The target is a bacterial response regulatory domain-containing protein.

Target sequence: MPKVLLVEDDEMLHGMYTQKFKTQGYEVVSAYNGADGIKLAEAEHPDVILLDVIMPKMDGFVALKKLRKGSTTAKIPVILLTNLGQEEDVRKGRELGADDYFIKANHTPTEVVEKVKALLNK

Starting nanobody, numbered sequentially rather than by an antibody scheme: EVQLVESGGRLVRTGGSLRLSCAASGSLSSMELVGWFRQAPGKEREVVALIFILTDETWHADFVKGRFTISRDNAKNTVYLQMNSLKPEDTAVYYCAAREIGKRPNYWGQGTQVTVSS

Structure prediction before any mutation:
């Protein structure tokens, strides 16, 4: 069963994405900040991480950078899912090693789930 | 700052219908998403339905799918939850929540009580 680590502090989006992924046959591991996201990535070895950038305690750019330095987490696919949509923000996410960058306002939750499916089928 | 006021909660019989309203003090066009949550006594708050304002996409939790429908009326700055085929397990305080584009904390209403009797 493929495992998604969802790192998202917003309770509305968190609950919705959790159910959408479970309906598609995914196991979902939940983190509500970047620090917990890193701990769970190490402990749970997810097949993909969905990572918000703007979060309390540790933002997603910092979390991504740390994931890419971790020996057990460095190669886990990471999709940034965020409201930060300026070209500089997108470039920064890609330079830090994000596998994709979705601007929340521009994409439906269905499109996000389909992108995760496509990423994992490769 | 946006204020959300829920209304419409009351006592209804099993199998009955009820419409909840969530009136926003600001324009819905400034929102990214609006949703309904519920919390039964002694249980964690759970998301019931969401509407994404820019795309008009809706999502409903599986435990209410086919029975509840979220909708909106932009002219009234109001989001609705139409609740059909009500069951005793739907008894809860129902909360409206909204997130403005670019803002972190969600705004929450104070809740409206729905009680479903047998």
């Amino acid at each position: 069963m493929p495992k998604v680590l969802l790192v998202e502090d917003d309770e509305m989006l968190h609950g919705m994405y959790t159910q959408k992924f479970k309906t598609q046959g995914y196991e979902v591991v939940s983190a509500y900040n970047g620090a917990d996201g890193i701990k769970l990535a190490e402990a749970e070895h997810p097949d993909v991480i969905l990572l918000d950038v703007i979060m309390p305690k540790m933002d997603g750019f910092v979390a991504l950078k740390k994931l890419r330095k971790g020996s057990t987490t460095a190669k886990i696919p990471v999709i940034l899912l965020t409201n930060l949509g300026q070209e500089e923000d997108v470039r920064k996410g890609r330079e830090l090693g994000a596998d994709d960058y979705f601007i929340k306002a521009n994409h439906t939750p269905t499109e996000v789930v389909e992108k995760v499916k496509a990423l994992l089928n490769k | 700052e946006v204020q959300l006021v829920e209304s419409g909660g009351r006592l209804v019989r099993t199998g009955g219908s009820l419409r909840l309203s969530c009136a926003a003090s600001g324009s819905l066009s400034s929102m990214e998403l609006v949703g309904w949550f519920r919390q039964a006594p002694g249980k964690e708050r759970e998301v019931v339905a969401l509407i994404f304002i820019l795309t008009d996409e809706t999502w409903h939790a599986d435990f209410v799918k086919g029975r509840f429908t979220i909708s909106r009326d932009n002219a009234k700055n109001t989001v609705y939850l139409q609740m059909n085929s009500l069951k005793p397990e739907d008894t809860a305080v129902y909360y409206c929540a909204a997130r403005e584009i670019g803002k972190r904390p969600n705004y929450w209403g104070q809740g409206t009580q729905v009680t479903v009797s047998s």

All structures and effects on binding described here are computed, and none has been tested by experiment.

Which direction does the predicted affinity move with E to Q at position 57 and W to I at position 59? Both sit in the binder's CDR2, where E57 rests against target T108 and P109, and W59 against target M16, Q19 and K20.

Result: Nowhere; it stays about level. Q57 touches target A105 and N106 and hydrogen bonds to the backbone of N106 and H107, while I59 meets target M16 and P109. The changes may each be neutral or may cancel out. The starting design remains the parent sequence, the best so far and the basis for the next variant.

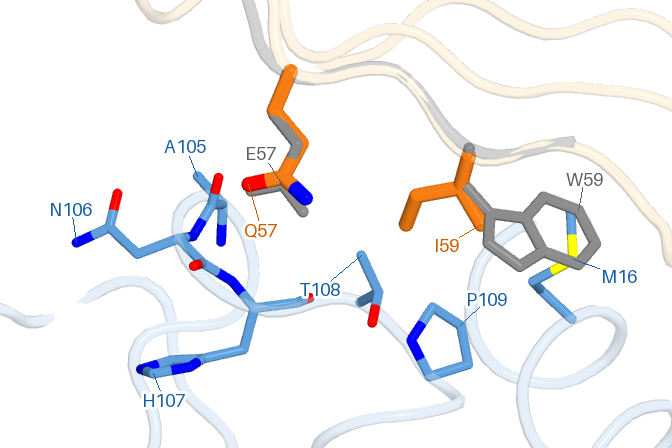
E to Q at position 57 and W to I at position 59, with old side chains gray, new ones orange, and target M16 and A105 through P109 blue. The close-ups each come from a single predicted structure, whose polar contacts are dashed; a bond that most other predictions lack is treated as absent in the text.

Is R to S at position 104 likely to make the binder stickier? This CDR3 arginine forms salt bridges with target D9 and D52 and hydrogen bonds to the backbone of I54, but lies near the target's positively charged K104.

Result: No, likely unchanged. The serine only grazes target D9. Relief from charge repulsion may offset the lost bonds. The parent sequence is kept.

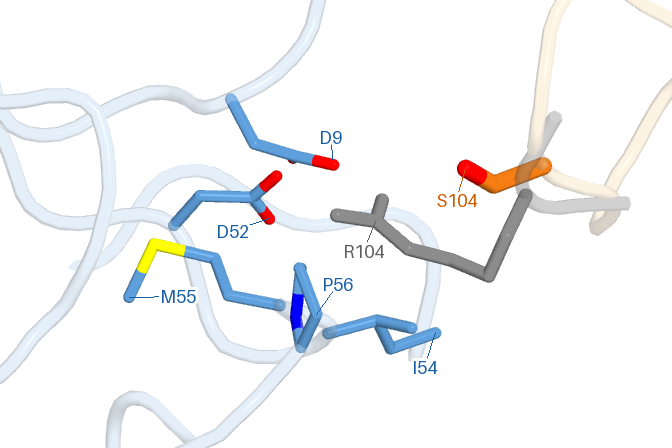
R to S at position 104, beside target D9, D52 and I54.

Is predicted binding gained or reduced with G to W at position 35? This CDR1 glycine makes only glancing contact with target M12.

Result: Greatly reduced. The variant cannot be placed reliably on the target and is dropped. A large indole ring probably takes up space needed by M12 or by neighboring binder side chains.

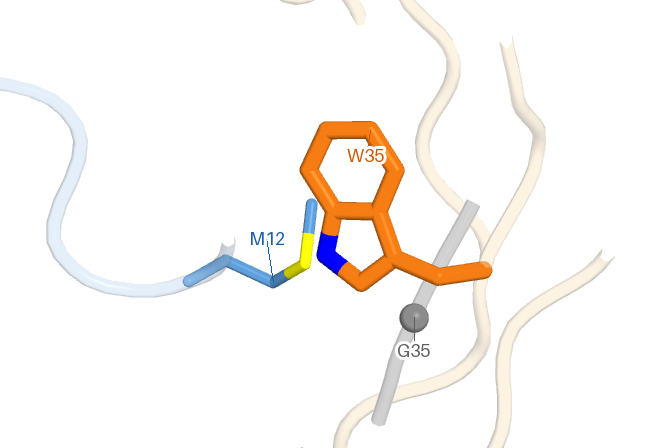
G to W at position 35, beside target M12.

Will E to I at position 57, together with R to S at position 104, let the binder engage the target more strongly? E57 lies against target T108 and P109, while R104 pairs with target D9 and D52 and contacts I54.

Result: Yes, more strongly, by prediction. I57 leans on target N106, and S104 hydrogen bonds to target D9. Binder F52 also picks up target A105, and binder W59 reaches target P109. Since the serine alone is neutral, the gain plausibly comes from replacing a charge with a nonpolar side chain at 57, although the changes may cooperate. This variant becomes the parent sequence.

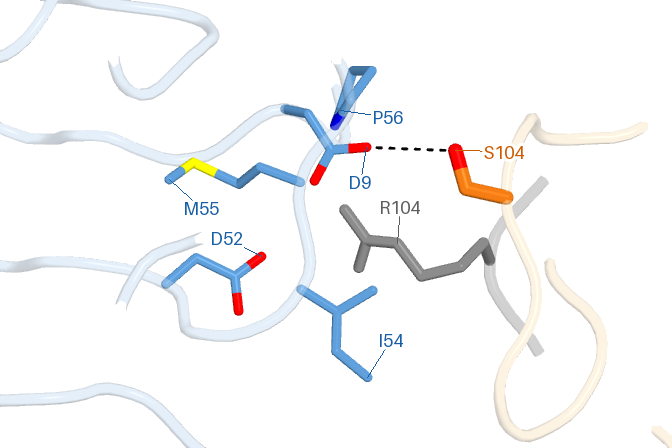
R to S at position 104 in the paired variant, with target D9, D52 and I54.

Which direction does the modeled affinity move with V to K at position 34 and T to V at position 55? V34 in CDR1 just brushes target M12, and T55 in CDR2 hydrogen bonds to the backbone of target A105.

Result: Sharply downward. No dependable complex emerges, and neither change is kept. Lysine may put a charge where the nanobody fold needs a nonpolar residue, and valine lacks threonine's hydrogen-bonding hydroxyl. Either could be responsible.

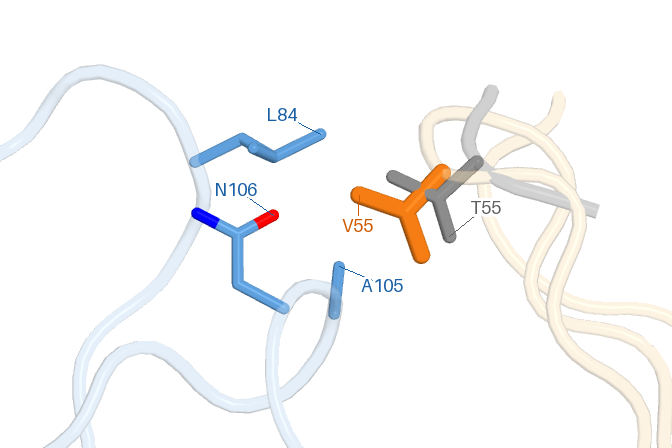
T to V at position 55, overlaid on the earlier pose near target L84, A105 and N106.

Is L to F at position 50 likely to make the binder stickier? This CDR2 leucine nestles against M12 and M16 on a target helix.

Result: No, likely unchanged. F50 keeps both methionines and adds target L13. Other contacts shift both ways: binder V47 gains target M12, for example, while binder A97 loses it. The nonpolar patch seems to accommodate the ring by trading contacts, and the parent sequence retains leucine.

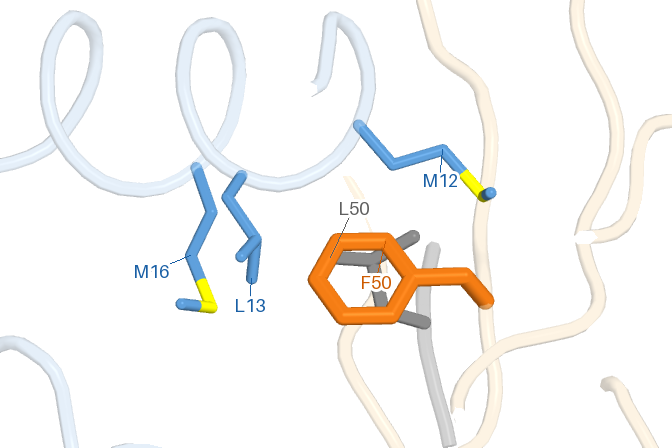
L to F at position 50, with target M12, L13 and M16.

Is computed binding gained or reduced with I to M at position 57? The binder's isoleucine rests on target N106.

Result: Gained. M57 lies against target loop residues H107 and T108 instead. Its longer, unbranched side chain may follow this surface more easily while remaining nonpolar. The change is carried forward.

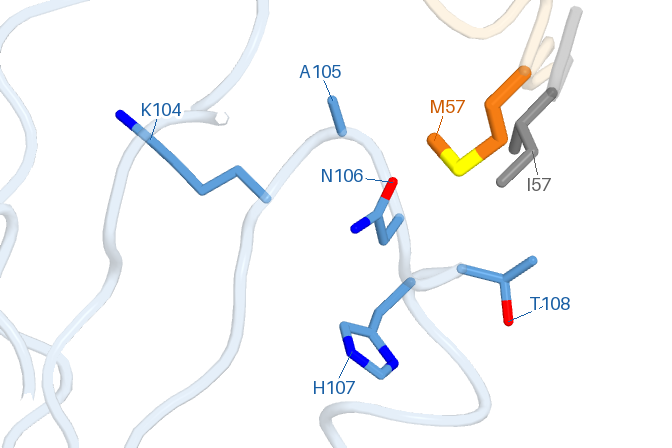
I to M at position 57, alongside target K104 through T108.

Will G to L at position 35 and R to F at position 99 let the binder engage the target more strongly? G35 scarcely reaches target M12, while R99 in CDR3 forms salt bridges with target E8 and D10.

Result: No, far less strongly, according to the prediction. The variant finds no convincing bound position and is discarded. Leucine may crowd position 35 as tryptophan seems to, and phenylalanine cannot pair with the target's acidic side chains. Their separate effects are unknown.

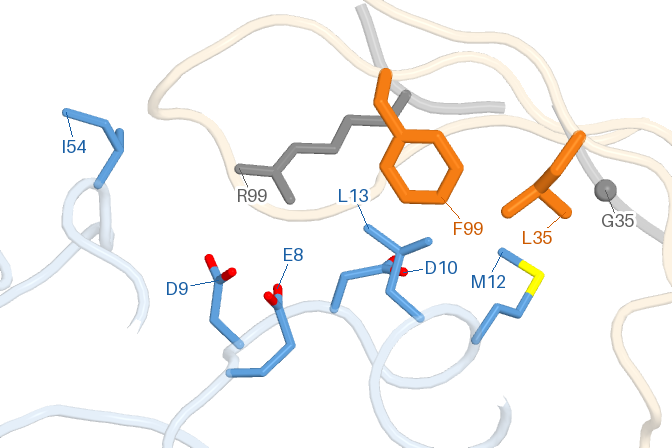
G to L at position 35 and R to F at position 99, near target E8, D9, D10 and M12.

Which direction does the expected affinity move with F to L at position 52? This CDR2 ring sits against target L13, K104 and A105.

Result: Steeply downward. Of those partners, L52 retains only A105. Leucine is also hydrophobic, so the ring's reach and broad face probably matter for spanning this site. The parent sequence keeps F52.

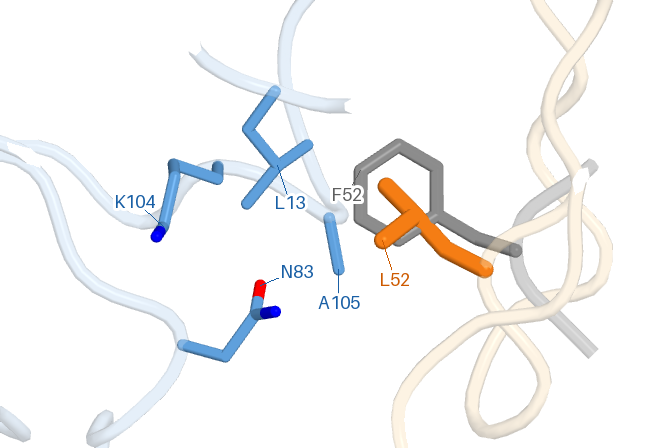
F to L at position 52, among target L13, N83, K104 and A105.

Is L to R at position 54 likely to make the binder stickier? This CDR2 leucine touches L84 in a target loop.

Result: Yes, likely stickier. R54 still rests on L84 and adds a hydrogen bond to its backbone, although binder M57 slips away from target H107. Arginine probably suits this spot because its hydrocarbon stem preserves packing while its tip donates a hydrogen bond. R54 joins the parent sequence.

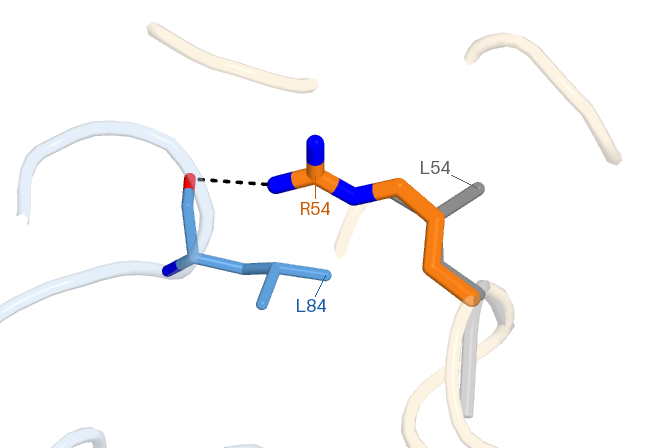
L to R at position 54, next to target L84.

Is predicted binding gained or reduced with T to E at position 55? The binder's threonine sits against target A105 and hydrogen bonds to its backbone.

Result: Reduced, by a wide margin. E55 still touches A105, but the hydrogen bond is gone. Despite some new contacts elsewhere, binder F52 loses target K104 and A105, and binder R54 no longer rests on target L84. This suggests that the threonine hydroxyl helps seat the surrounding loop. The change is dropped.

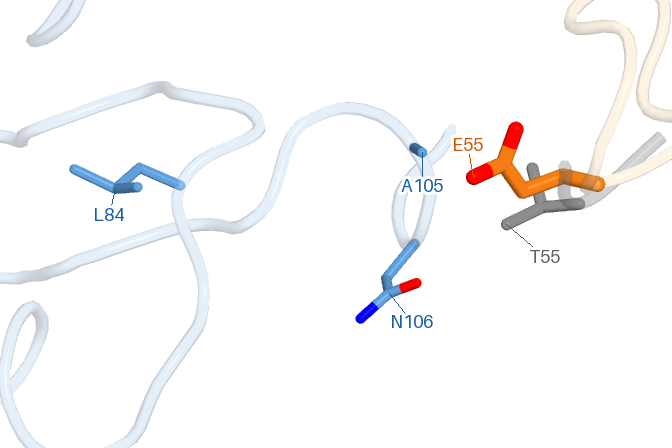
T to E at position 55, with target L84, A105 and N106.

Will F to E at position 52 and W to R at position 59 let the binder engage the target more strongly? F52 contacts target L13, K104 and A105, and W59 covers target M16, Q19 and P109.

Result: No, it is expected to engage far less strongly. There is no trustworthy bound structure to inspect. Exchanging both aromatic rings for charges probably suits this largely nonpolar surface poorly, and the parent sequence stands.

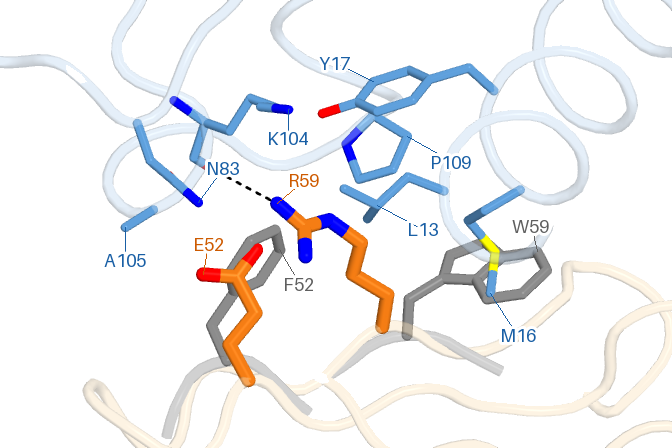
F to E at position 52 and W to R at position 59, near target L13, M16, K104, A105 and P109.

Which direction does the computed affinity move with T to I at position 55? The threonine being replaced both touches target A105 and bonds to its backbone.

Result: Far downward. I55 hardly meets A105, binder F52 shifts from target K104 and A105 toward M16, and binder W59 loses target P109. A charged and a nonpolar replacement now fare similarly, pointing to a need for threonine's small size and hydroxyl. T55 stays.

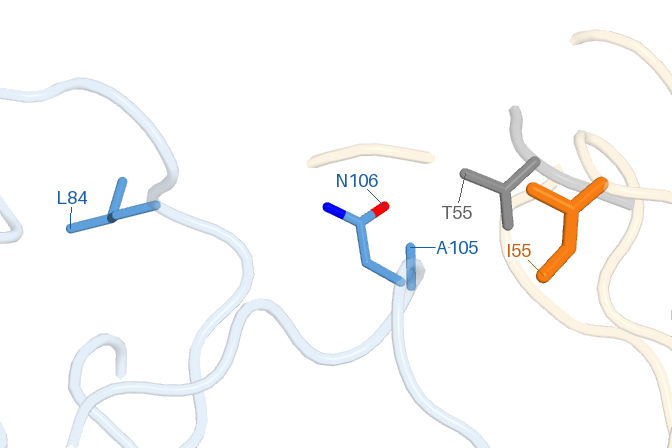
T to I at position 55, with target L84, A105 and N106.

Is S to N at position 30 likely to make the binder stickier? This CDR1 serine has no consistent contact with the target.

Result: No, likely unchanged. Asparagine finds no lasting partner either, presumably because the position lies outside the interface. The change is not carried forward.

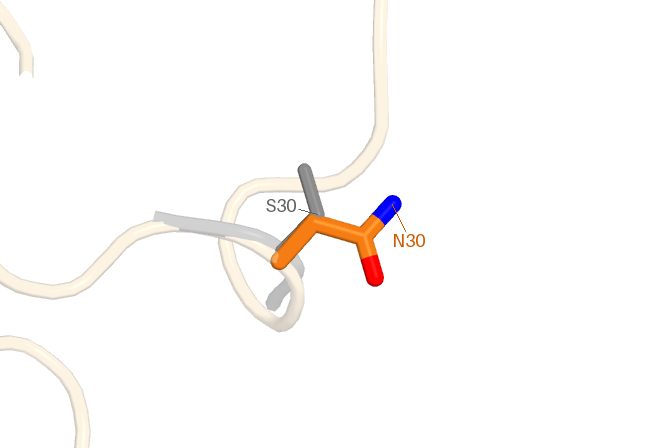
S to N at position 30, with no target residue near enough to draw.

Is modeled binding gained or reduced with W to I at position 59 on its own? The binder's tryptophan lies across target M16, Q19 and P109.

Result: Reduced. I59 keeps M16 and P109 but not Q19. Binder D62 also loses its backbone hydrogen bond to target Q19, though binder V47 gains one. The smaller side chain probably covers the helix less well, a cost that glutamine at 57 may have masked in the first variant. W59 is retained.

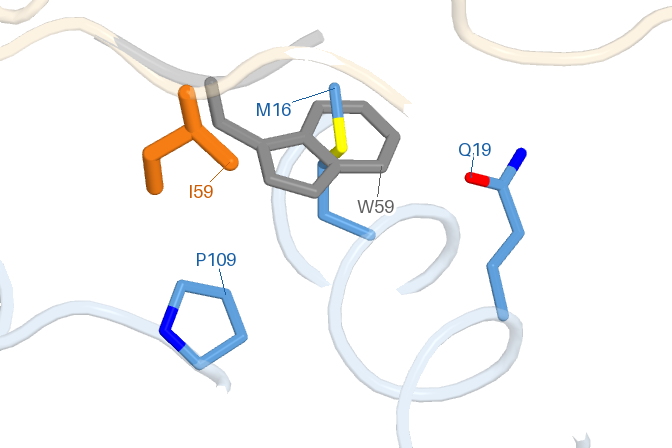
W to I at position 59, facing target M16, Q19 and P109.

Will R to I at position 54 let the binder engage the target more strongly? The arginine lies along target L84 and hydrogen bonds to its backbone.

Result: No, less strongly in the prediction. The isoleucine makes no persistent target contact. Like leucine, it is shorter than arginine and has no side-chain hydrogen-bond donor, which may explain why both do less well. The parent sequence keeps R54.

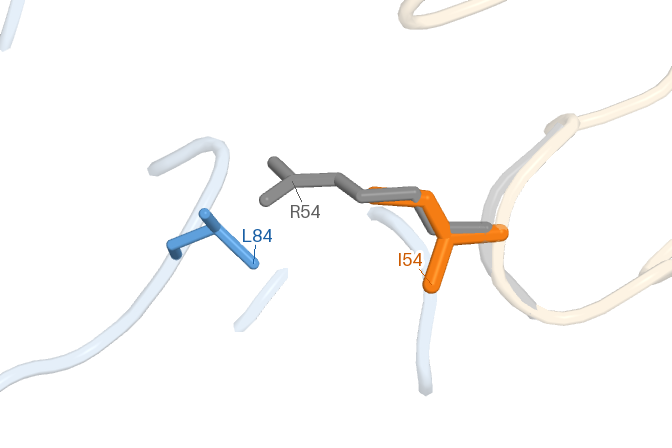
R to I at position 54, next to target L84.

Which direction does the predicted affinity move with L to Q at position 50 and R to K at position 99? L50 presses against target M12 and M16, and R99 now forms salt bridges with target D9 and D10.

Result: A long way downward. The variant has no well-defined placement on the target and is set aside. Glutamine brings a polar group to a greasy patch, while lysine keeps the charge but lacks arginine's broad, forked tip. Either or both may account for the loss.

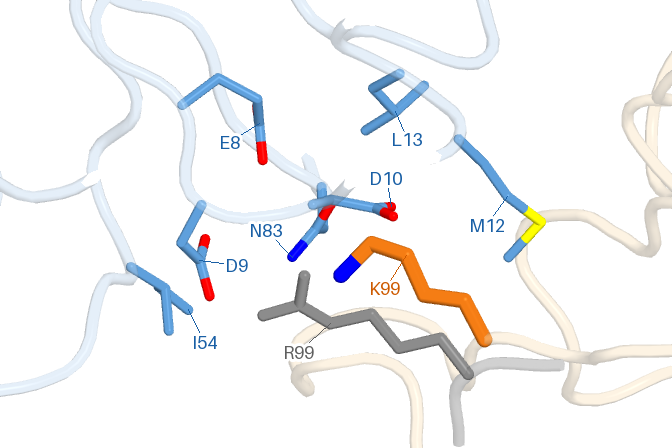
R to K at position 99, near target E8, D9 and D10.

Is N to H at position 106 likely to make the binder stickier? This CDR3 asparagine only skims target D10, E11 and M12.

Result: No, likely unchanged. The histidine settles against those residues and hydrogen bonds to D10. However, binder S104 loses its bond to target D9, and binder R99 comes near the positive charge of target K104, so the effects may balance. The parent sequence stays as it is.

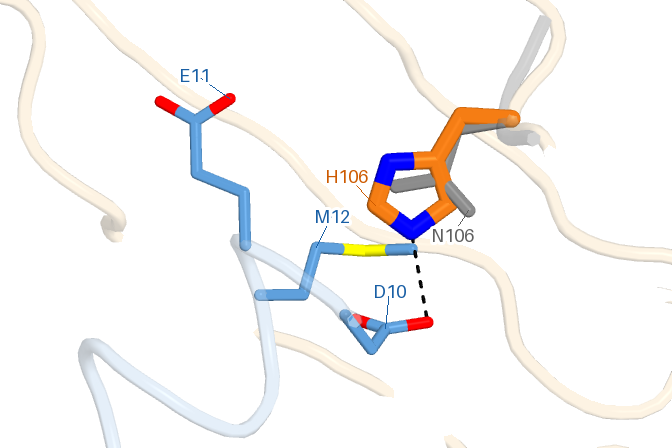
N to H at binder position 106, with target D10, E11 and M12.

The best design overall carries L to R at position 54, E to M at position 57 and R to S at position 104. It is predicted to bind far better than the starting nanobody, with a confidently modeled interface.

Final sequence: EVQLVESGGRLVRTGGSLRLSCAASGSLSSMELVGWFRQAPGKEREVVALIFIRTDMTWHADFVKGRFTISRDNAKNTVYLQMNSLKPEDTAVYYCAAREIGKSPNYWGQGTQVTVSS

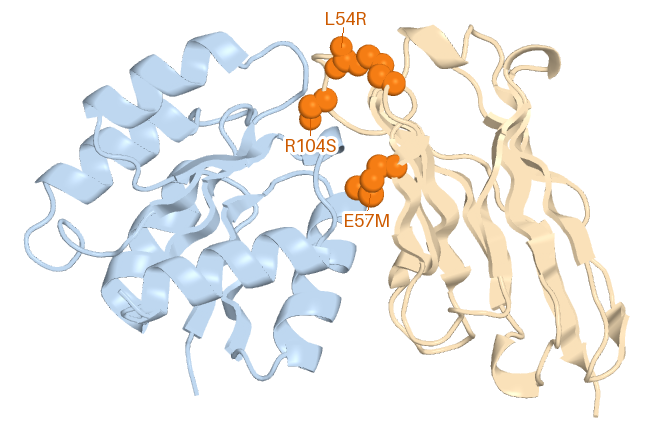
The final complex, with the target pale blue, the binder pale orange and the side chains that differ from the start as orange spheres.

Against this target, the predictions favor a binder that covers the nonpolar helix face at M12, L13 and M16 and grips the neighboring backbone. In the binder's CDR2, they favor aromatic F52 and W59, a hydrophobic leucine or phenylalanine at 50, and a flexible, nonpolar methionine at 57. R54 and T55 supply hydrogen bonds to the backbone of target L84 and A105. Binder L33, F37, V47, A97 and W108 also line the helix, and R45 pairs with target E11, though no variant tests them.

At the target's acidic D9 and D10, the predictions support keeping binder R99, with the caveat that it is only ever replaced alongside another change. Binder positions 30, 104 and 106 tolerate the changes tried. The predictions argue against adding bulk at G35, shrinking the aromatic side chains at 52 and 59 or replacing both with charges, and giving up the small hydroxyl-bearing side chain at 55.